Design review of a minibinder against an Endozoicomonas TlpA family protein

The target was a TlpA disulfide reductase family protein from Endozoicomonas, or possibly one domain of it. The site consisted mostly of loops, with exposed hydrophobic side chains bordered by charged ones.

Target sequence: MTDTQGKGVFLKDDKGRWTVINIWAQWCGPCREEIPELNALASDGKIRILGYDFDDSQGKELIKKARNMGIRFPVVTQSPMVLLETRDPQVLPATMIVNPKGKLIEVLYGPQTKESLEDSVRVLMNKVDENG

The starting design, a 65-residue minibinder: SRERREFIERAVEEYAASFAEFYKRALAKLKARGELSPEVAARVKREAFELYVANMLAEIERKLQ

Predicted starting complex, target first:
């Protein structure tokens, strides 16, 4: 898939990073409140953060919405739900956690913090190690 | 206590508005796909409401501790 700048984005990550996909909308107040936490997590460079507009907006409209939300991480233009073959979120905000091989591992509902996402990824990494 | 009540009221308003808009948008997506029925709409509303309430209460409790 591609981001709003036309840059190629792959769910599988050659650097071995886990990916957090934030599903948001401009009308979603709780989504807006968590954006600073996601920006902080993205700036660490350890976990890849991607955004997707629940309203499926494209082009200049999407770019304007992302700017107005204060998003500082890449926003993708193709539905990760379609690509990962999963249902639409049951509520917003929704957080999709994807492993380095590009597989959807967990979906979290509700506002997240930098710490809660770091903890969630850490727990999932340990479960993968235990299961081999 | 006045500050706490005002915070709770504002949080409830914000989450209620978010839930209402989410439900409308989710139904519109299902309708466009030809997947909307009274049974599907009821399930979507119930699932979203349950999660919205749980999320709202968790946030209120976290910020009031």
């Amino acid at each position: 898939m591609t981001d709003t700048q036309g840059k190629g984005v792959f769910l599988k990550d050659d650097k071995g990073r886990w990916t957090v996909i934030n599903i948001w909308a401009q009308w979603c107040g709780p989504c807006r409140e968590e954006i600073p936490e996601l920006n902080a997590l993205a700036s660490d460079g350890k976990i890849r953060i991607l955004g997707y507009d629940f309203d499926d907006s494209q082009g200049k409209e999407l770019i304007k919405k992302a700017r107005n939300m204060g998003i500082r991480f890449p926003v993708v233009t193709q539905s990760p739900m379609v690509l990962l073959e999963t249902r639409d979120p049951q509520v917003l905000p929704a957080t999709m956690i994807v492993n380095p091989k590009g597989k959807l591992i967990e979906v979290l509902y509700g506002p997240q913090t930098k710490e809660s996402l770091e903890d969630s990824v850490r727990v999932l990494m340990n479960k993968v190690d235990e299961n081999g | 206590s006045r500050e706490r009540r005002e915070f709770i009221e504002r949080a409830v308003e914000e989450y209620a508005a978010s839930f209402a808009e989410f439900y409308k948008r989710a139904l519109a997506k299902l309708k466009a796909r030809g997947e909307l029925s009274p049974e599907v709409a009821a399930r979507v509303k119930r699932e979203a409401f349950e999660l919205y309430v749980a999320n709202m209460l968790a946030e209120i409790e976290r910020k009031l501790q």

In the starting model, the binder's first helix lay against target W27, G29, P30 and F54 and reached the acidic D55, D56 and D88. Its second helix ran past target R87, Q90, V91, Y109 and G110. All structures were computed, as was every judgment of whether binding rose, fell or held, and nothing was measured. Each variant carried mutations in the best binder so far, called the working design, and was compared with it.

The first mutation, A48→N, replaced a second-helix alanine that only grazed target Q90 and V91. The variant was expected to bind less tightly than the starting design and was dropped. The asparagine hydrogen-bonded to the backbone of target Q90, but binder E47 lost its hydrogen bond to that residue and binder K29 its salt bridge to target D88. Fitting the larger side chain may have cost more than it returned.

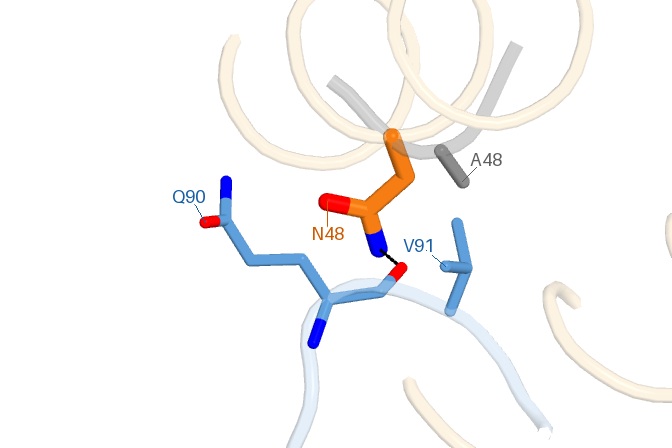
A48→N beside target Q90 and V91, with the old side chain gray, the new one orange and target residues blue. These views use one predicted model apiece and draw its polar contacts as dashes; the description keeps to bonds found in a majority of the models.

F22→M changed a first-helix ring that nestled among target W27, F54, Q90, V91 and L92. Relative to the working design, it made the predicted interaction far weaker. No reliable bound arrangement emerged, suggesting that the ring anchored the binder in this largely hydrophobic patch.

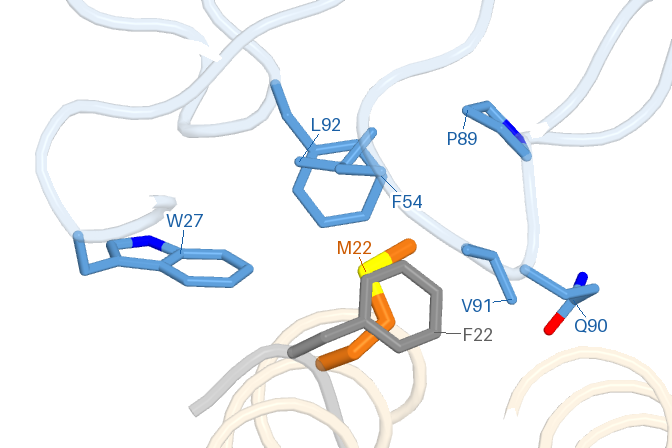
F22→M among target W27, F54 and P89 through L92.

S18→D altered a first-helix serine that lightly touched target W27, C28, G29 and P30. With it, the binder was predicted to grip the target far better, and this became the working design. The aspartate itself only brushed target P30, so the modelled contacts did not explain the gain.

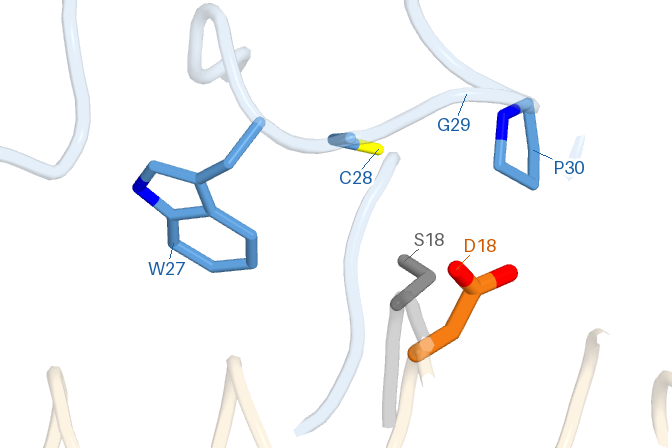
S18→D beside target W27 through P30.

D18→S, F22→G and R43→E came together. They removed the aspartate near target P30, the ring in the hydrophobic patch and a second-helix arginine close to the like-charged target R87. The computed result was a much looser binder, with no dependable placement. Losing the ring and reversing the aspartate gain probably outweighed any relief of charge repulsion.

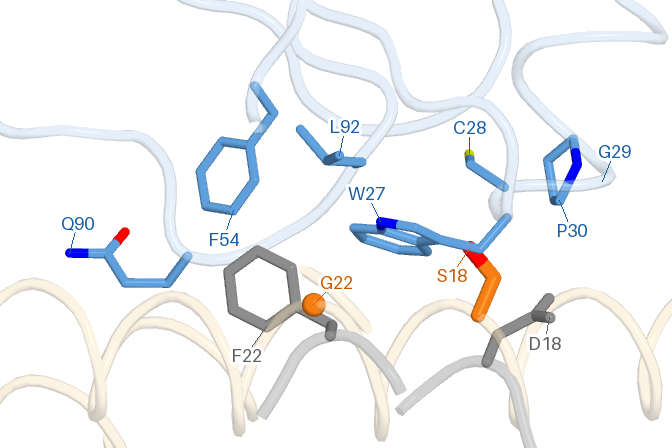
F22→G and D18→S with target W27 through P30, F54, Q90 and L92.

F22→M was tried again, now alongside binder D18, with the ring still contacting the same target residues. It left a far weaker binder in the prediction. This time methionine reached all of the ring's partners, although binder E47 and L51 no longer rested on target Q90. A flexible chain apparently could not replace a broad, rigid aromatic face.

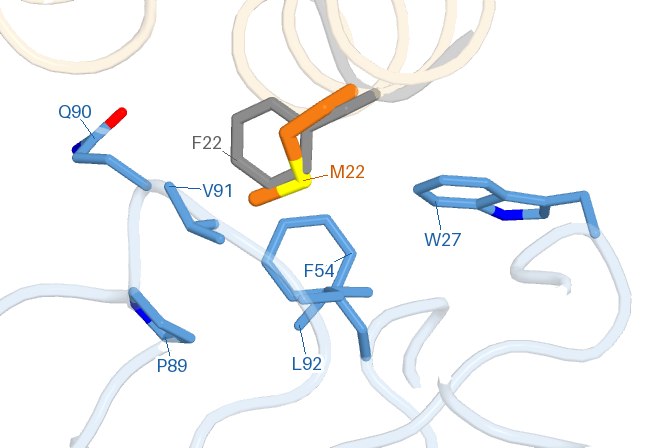
F22→M with target W27, F54 and P89 through L92.

A11→Y and E14→M changed first-helix residues that had no lasting target contact in the working design, while N55→A shortened a second-helix residue skimming target V91, Y109, G110 and P111. In sum, this was a predicted improvement, and all three were carried forward. Binder Y11 lay against target E33 and hydrogen-bonded to it, and M14 covered target G29, P30 and E33. Binder R10 also gained a salt bridge to target E33, and binder D18 settled against target C28. Fuller coverage of this target helix plausibly helped, though no mutation was tested alone.

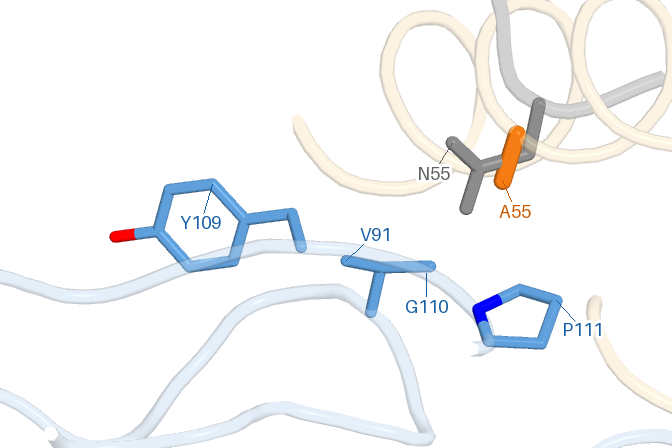
N55→A near target V91, Y109, G110 and P111.

The next variant combined R10→Q, K29→R and A55→K. Binder R10 had paired with target E33, K29 had engaged target F54, D56 and D88, and A55 had sat lightly by target V91 and G110. The variant was expected to bind much less tightly than the working design. Arginine preserved the contacts at position 29, but Q10 lost the salt bridge, K55 pressed on target G110, and binder Y11 and M14 lost part of their hold. Loosening around target E33 was a likely contributor.

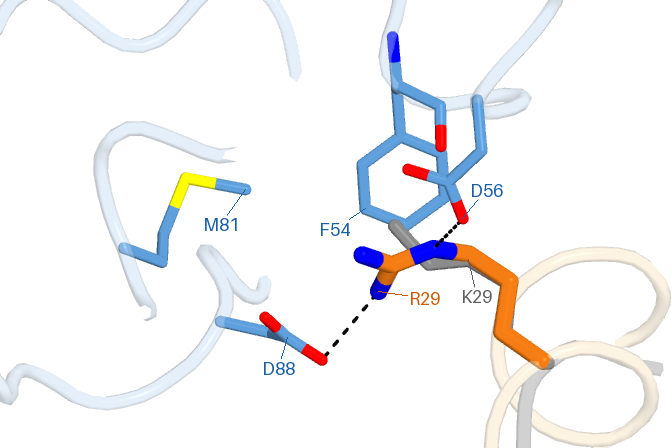
K29→R with target F54, D56, M81 and D88.

K63→E reversed the charge of a second-helix lysine that formed a salt bridge with target E33. Relative to the working design, the modelled interaction became weaker. The glutamate found no stable partner, and binder R10 also lost its bridge to target E33. That acidic residue appeared to favor a positive neighbor here.

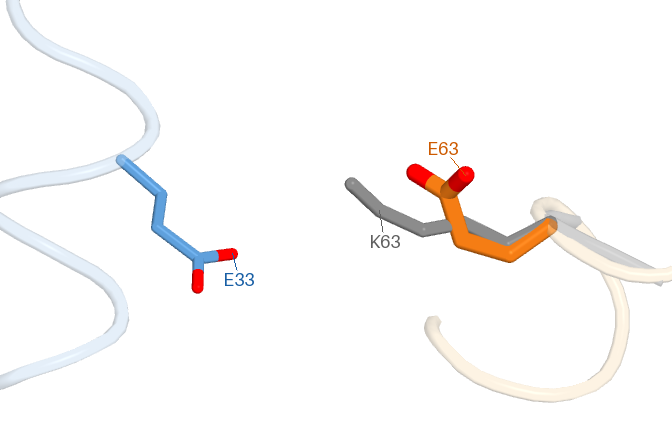
K63→E near target E33.

F22→Y added a hydroxyl to the ring in the hydrophobic patch, K29→Q neutralized the lysine bridging target D56 and D88, and R62→D replaced an arginine resting on target T113. With these, the binder was predicted to grip far worse, and its position became uncertain. Burying a hydroxyl or losing the salt bridges could each have been costly, but their effects were not separable.

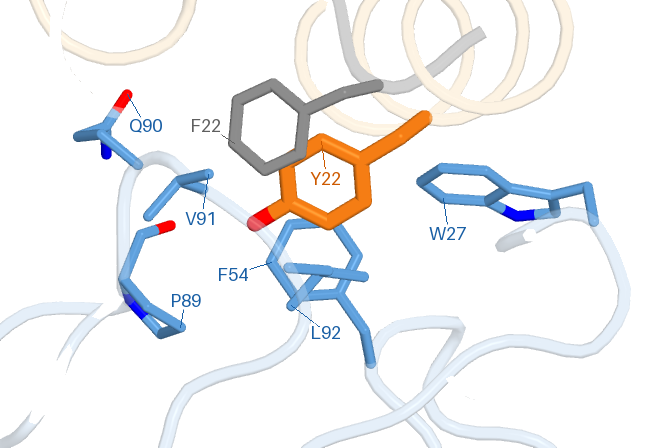
F22→Y, laid onto the earlier design's pose, among target W27, F54 and P89 through L92.

D18→S, E21→S and E47→I removed three acids. Binder D18 by now touched target C28 and hydrogen-bonded to the backbone of G29, while binder E21 leaned on target W27 and E47 paired with target R87. The calculation indicated a much looser binder and gave no convincing complex. This fitted the earlier preference for aspartate at position 18, a good acceptor for backbone amides, although the other losses may also have mattered.

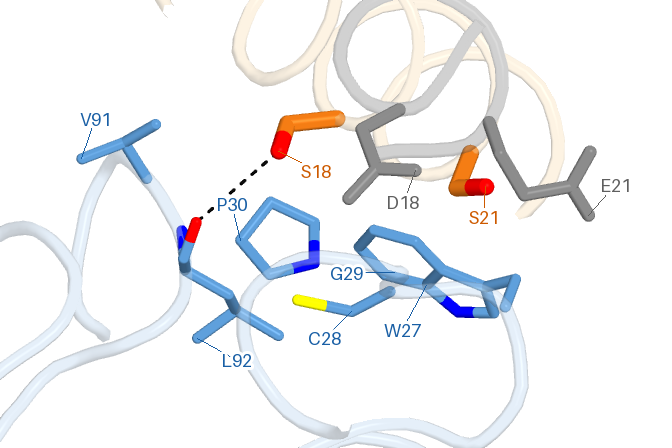
D18→S and E21→S with target W27 through P30, V91 and L92.

Y15→V, D18→L and R25→L put aliphatic side chains along the first helix. Binder Y15 had contacted target P30, D18 had met target C28 and G29, and R25 had lain on target W27 while pairing with D55. The mutations left a far weaker predicted binder that could not be placed reliably. Leucine can form neither the hydrogen bond nor the salt bridge, which probably contributed.

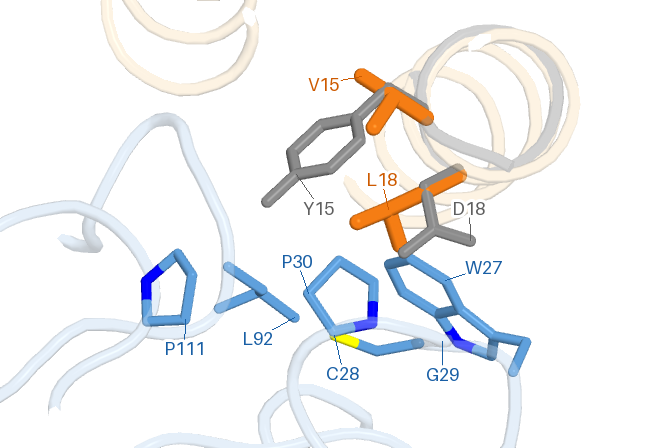
D18→L and Y15→V, laid onto the earlier design's pose, with target W27 through P30, L92 and P111.

L51→A, Y52→K and K63→R all fell on the second helix. Binder L51 had covered target Q90 and V91, Y52 had touched target V91 and hydrogen-bonded to the L92 backbone, and K63 had paired with target E33. Overall, the prediction was a large setback. K52 and R63 kept their predecessors' partners, but A51 no longer reached target Q90, and binder D18 lost its hydrogen bond. Reduced hydrophobic bulk over target V91 was one plausible cause.

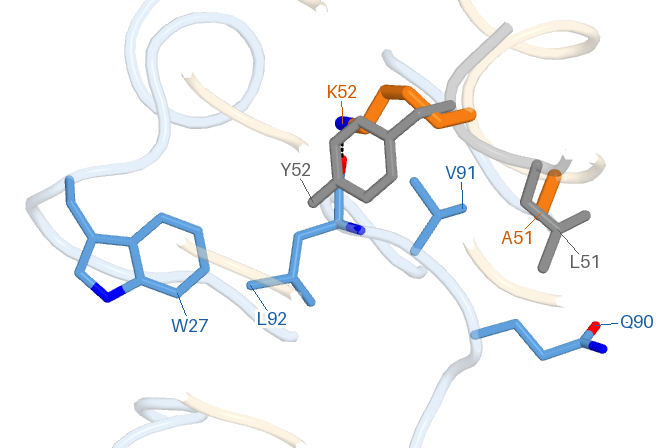
Y52→K and L51→A with target W27, Q90, V91 and L92.

A26→L and A48→S replaced alanines in marginal contact with target F54 and Q90, respectively, while E59→D shortened an acid lying on target P111 near E33. This variant was expected to bind more tightly and became the working design. Binder L26 reached target D88, S48 hydrogen-bonded to the backbone of target Q90, and D59 kept the same neighbors. The salt bridges from binder R10 to target E33 and from binder K29 to target D88 disappeared. Serine may have supplied the bond seen with asparagine at less steric cost, but its share of the gain was unknown.

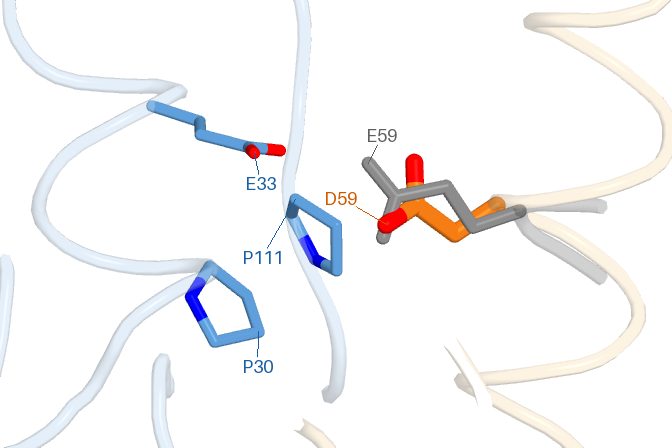
E59→D beside target P30, E33 and P111.

Y52→V removed the second-helix tyrosine that lay against target V91 and bonded to the backbone of L92. With valine, the binder's modelled grip was worse. Contact with target V91 survived but the hydrogen bond did not, suggesting that the position benefited from length and a polar tip.

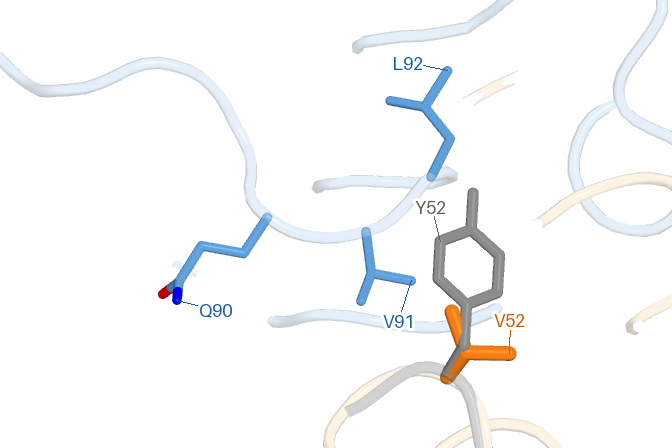
Y52→V beside target Q90, V91 and L92.

R4→K and S37→N changed first-helix and loop residues without persistent target contacts, and L26→M replaced the leucine against target D88. The variant was computed to be about on par with the working design, which was retained. Methionine touched target F54 as well as D88, so position 26 seemed to accept either hydrophobic side chain.

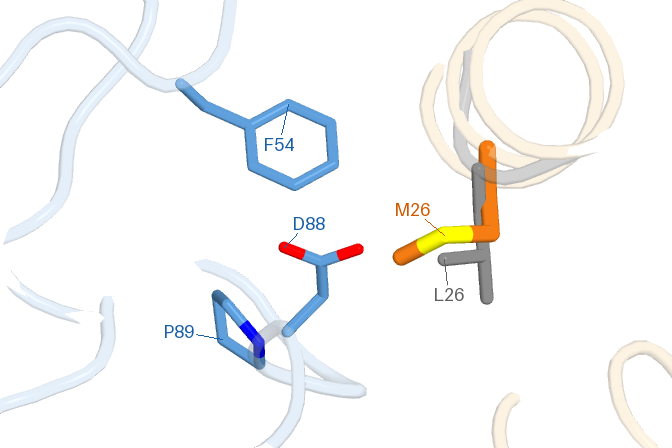
L26→M with target F54, D88 and P89.

R62→E reversed the charge of the second-helix arginine resting on target T113. It left a binder predicted to be about equally good, and was not adopted. The glutamate made only glancing contact with target T113, implying that the arginine's packing had contributed little.

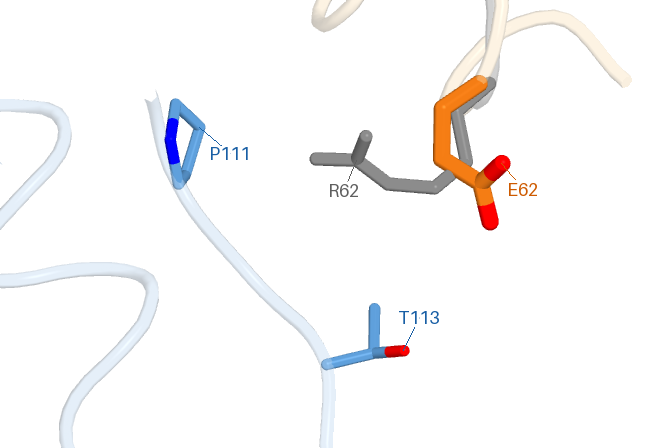
R62→E near target P111 and T113.

F22→D put an acid in place of the ring enclosed by target W27, F54 and P89 through L92. The computed verdict was a major setback, with no credible binding geometry. A short, charged side chain would probably leave the patch unfilled and be costly to remove from water.

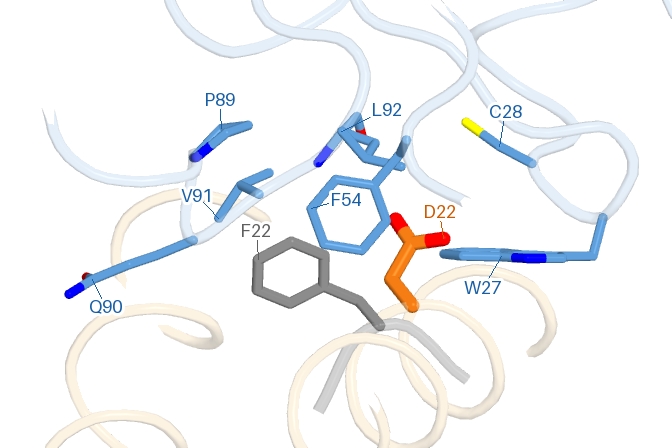
F22→D among target W27, C28, F54 and P89 through L92.

R43→E, A55→P and K63→R changed the second-helix arginine near target R87, the alanine beside target V91 and G110, and the lysine paired with target E33. The variant was expected to bind far less tightly, and its placement was unresolved. Proline within a helix was the likeliest cause because it interrupts backbone hydrogen bonding, though it was not tested separately.

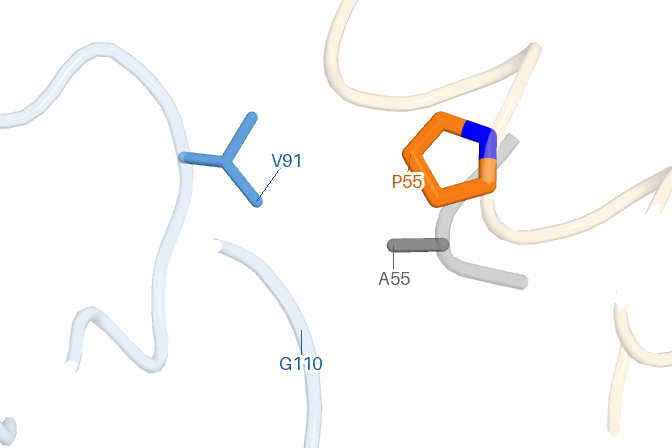
A55→P beside target V91 and G110.

Y11→F, E21→P and R25→E altered the first helix. Binder Y11 had hydrogen-bonded to target E33, E21 had touched target W27, and R25 had spanned target W27 and F54 while pairing with D55. Relative to the working design, the predicted interaction was far weaker. F11 scarcely reached target E33, and E25 faced the like charges of target D55 and D56. P21 still met target W27 but may have strained the helix, so all three mutations could have contributed.

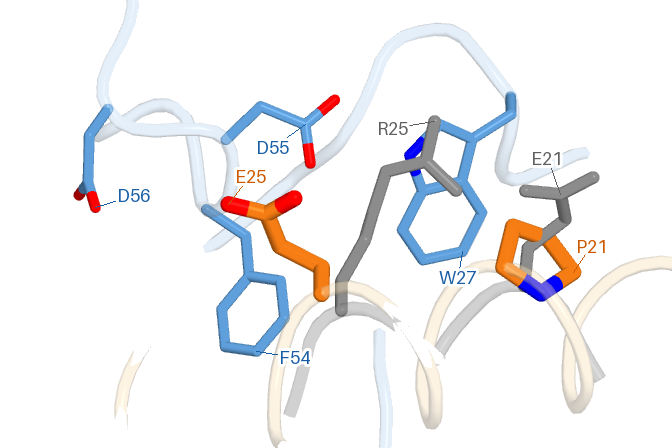
R25→E and E21→P with target W27, F54, D55 and D56.

The best design overall carried A11→Y, E14→M, S18→D, A26→L, A48→S, N55→A and E59→D. It was predicted to bind far better than the starting design, and its interface was modelled with confidence.

Final sequence: SRERREFIERYVEMYAADFAEFYKRLLAKLKARGELSPEVAARVKRESFELYVAAMLADIERKLQ

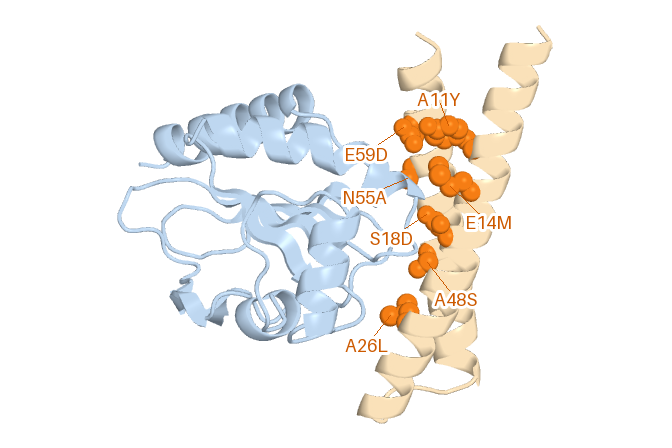
The final complex, with the target pale blue, the binder pale orange and side chains that differ from the start as orange spheres.

The predictions most clearly favored phenylalanine at binder position 22, set among target W27, F54 and the P89 to L92 loop, and aspartate at 18, beside target C28 and the G29 backbone. Single mutations also supported tyrosine at 52, reaching the backbone of target L92, and a positive charge at 63, facing target E33. Evidence from grouped mutations was less direct. It favored tyrosine at 11 and methionine at 14 over the target helix bearing P30 and E33, basic residues at 25 and 29 opposite target D55 and D56, hydrophobic side chains at 26 and 51, and small residues at 48 and 55.

Binder positions 4, 37 and 62 appeared tolerant of change. The predictions argued against replacing the phenylalanine or aspartate, placing asparagine at 48, shrinking 51 or 52, introducing acids at 25 or 63, and putting proline within either helix.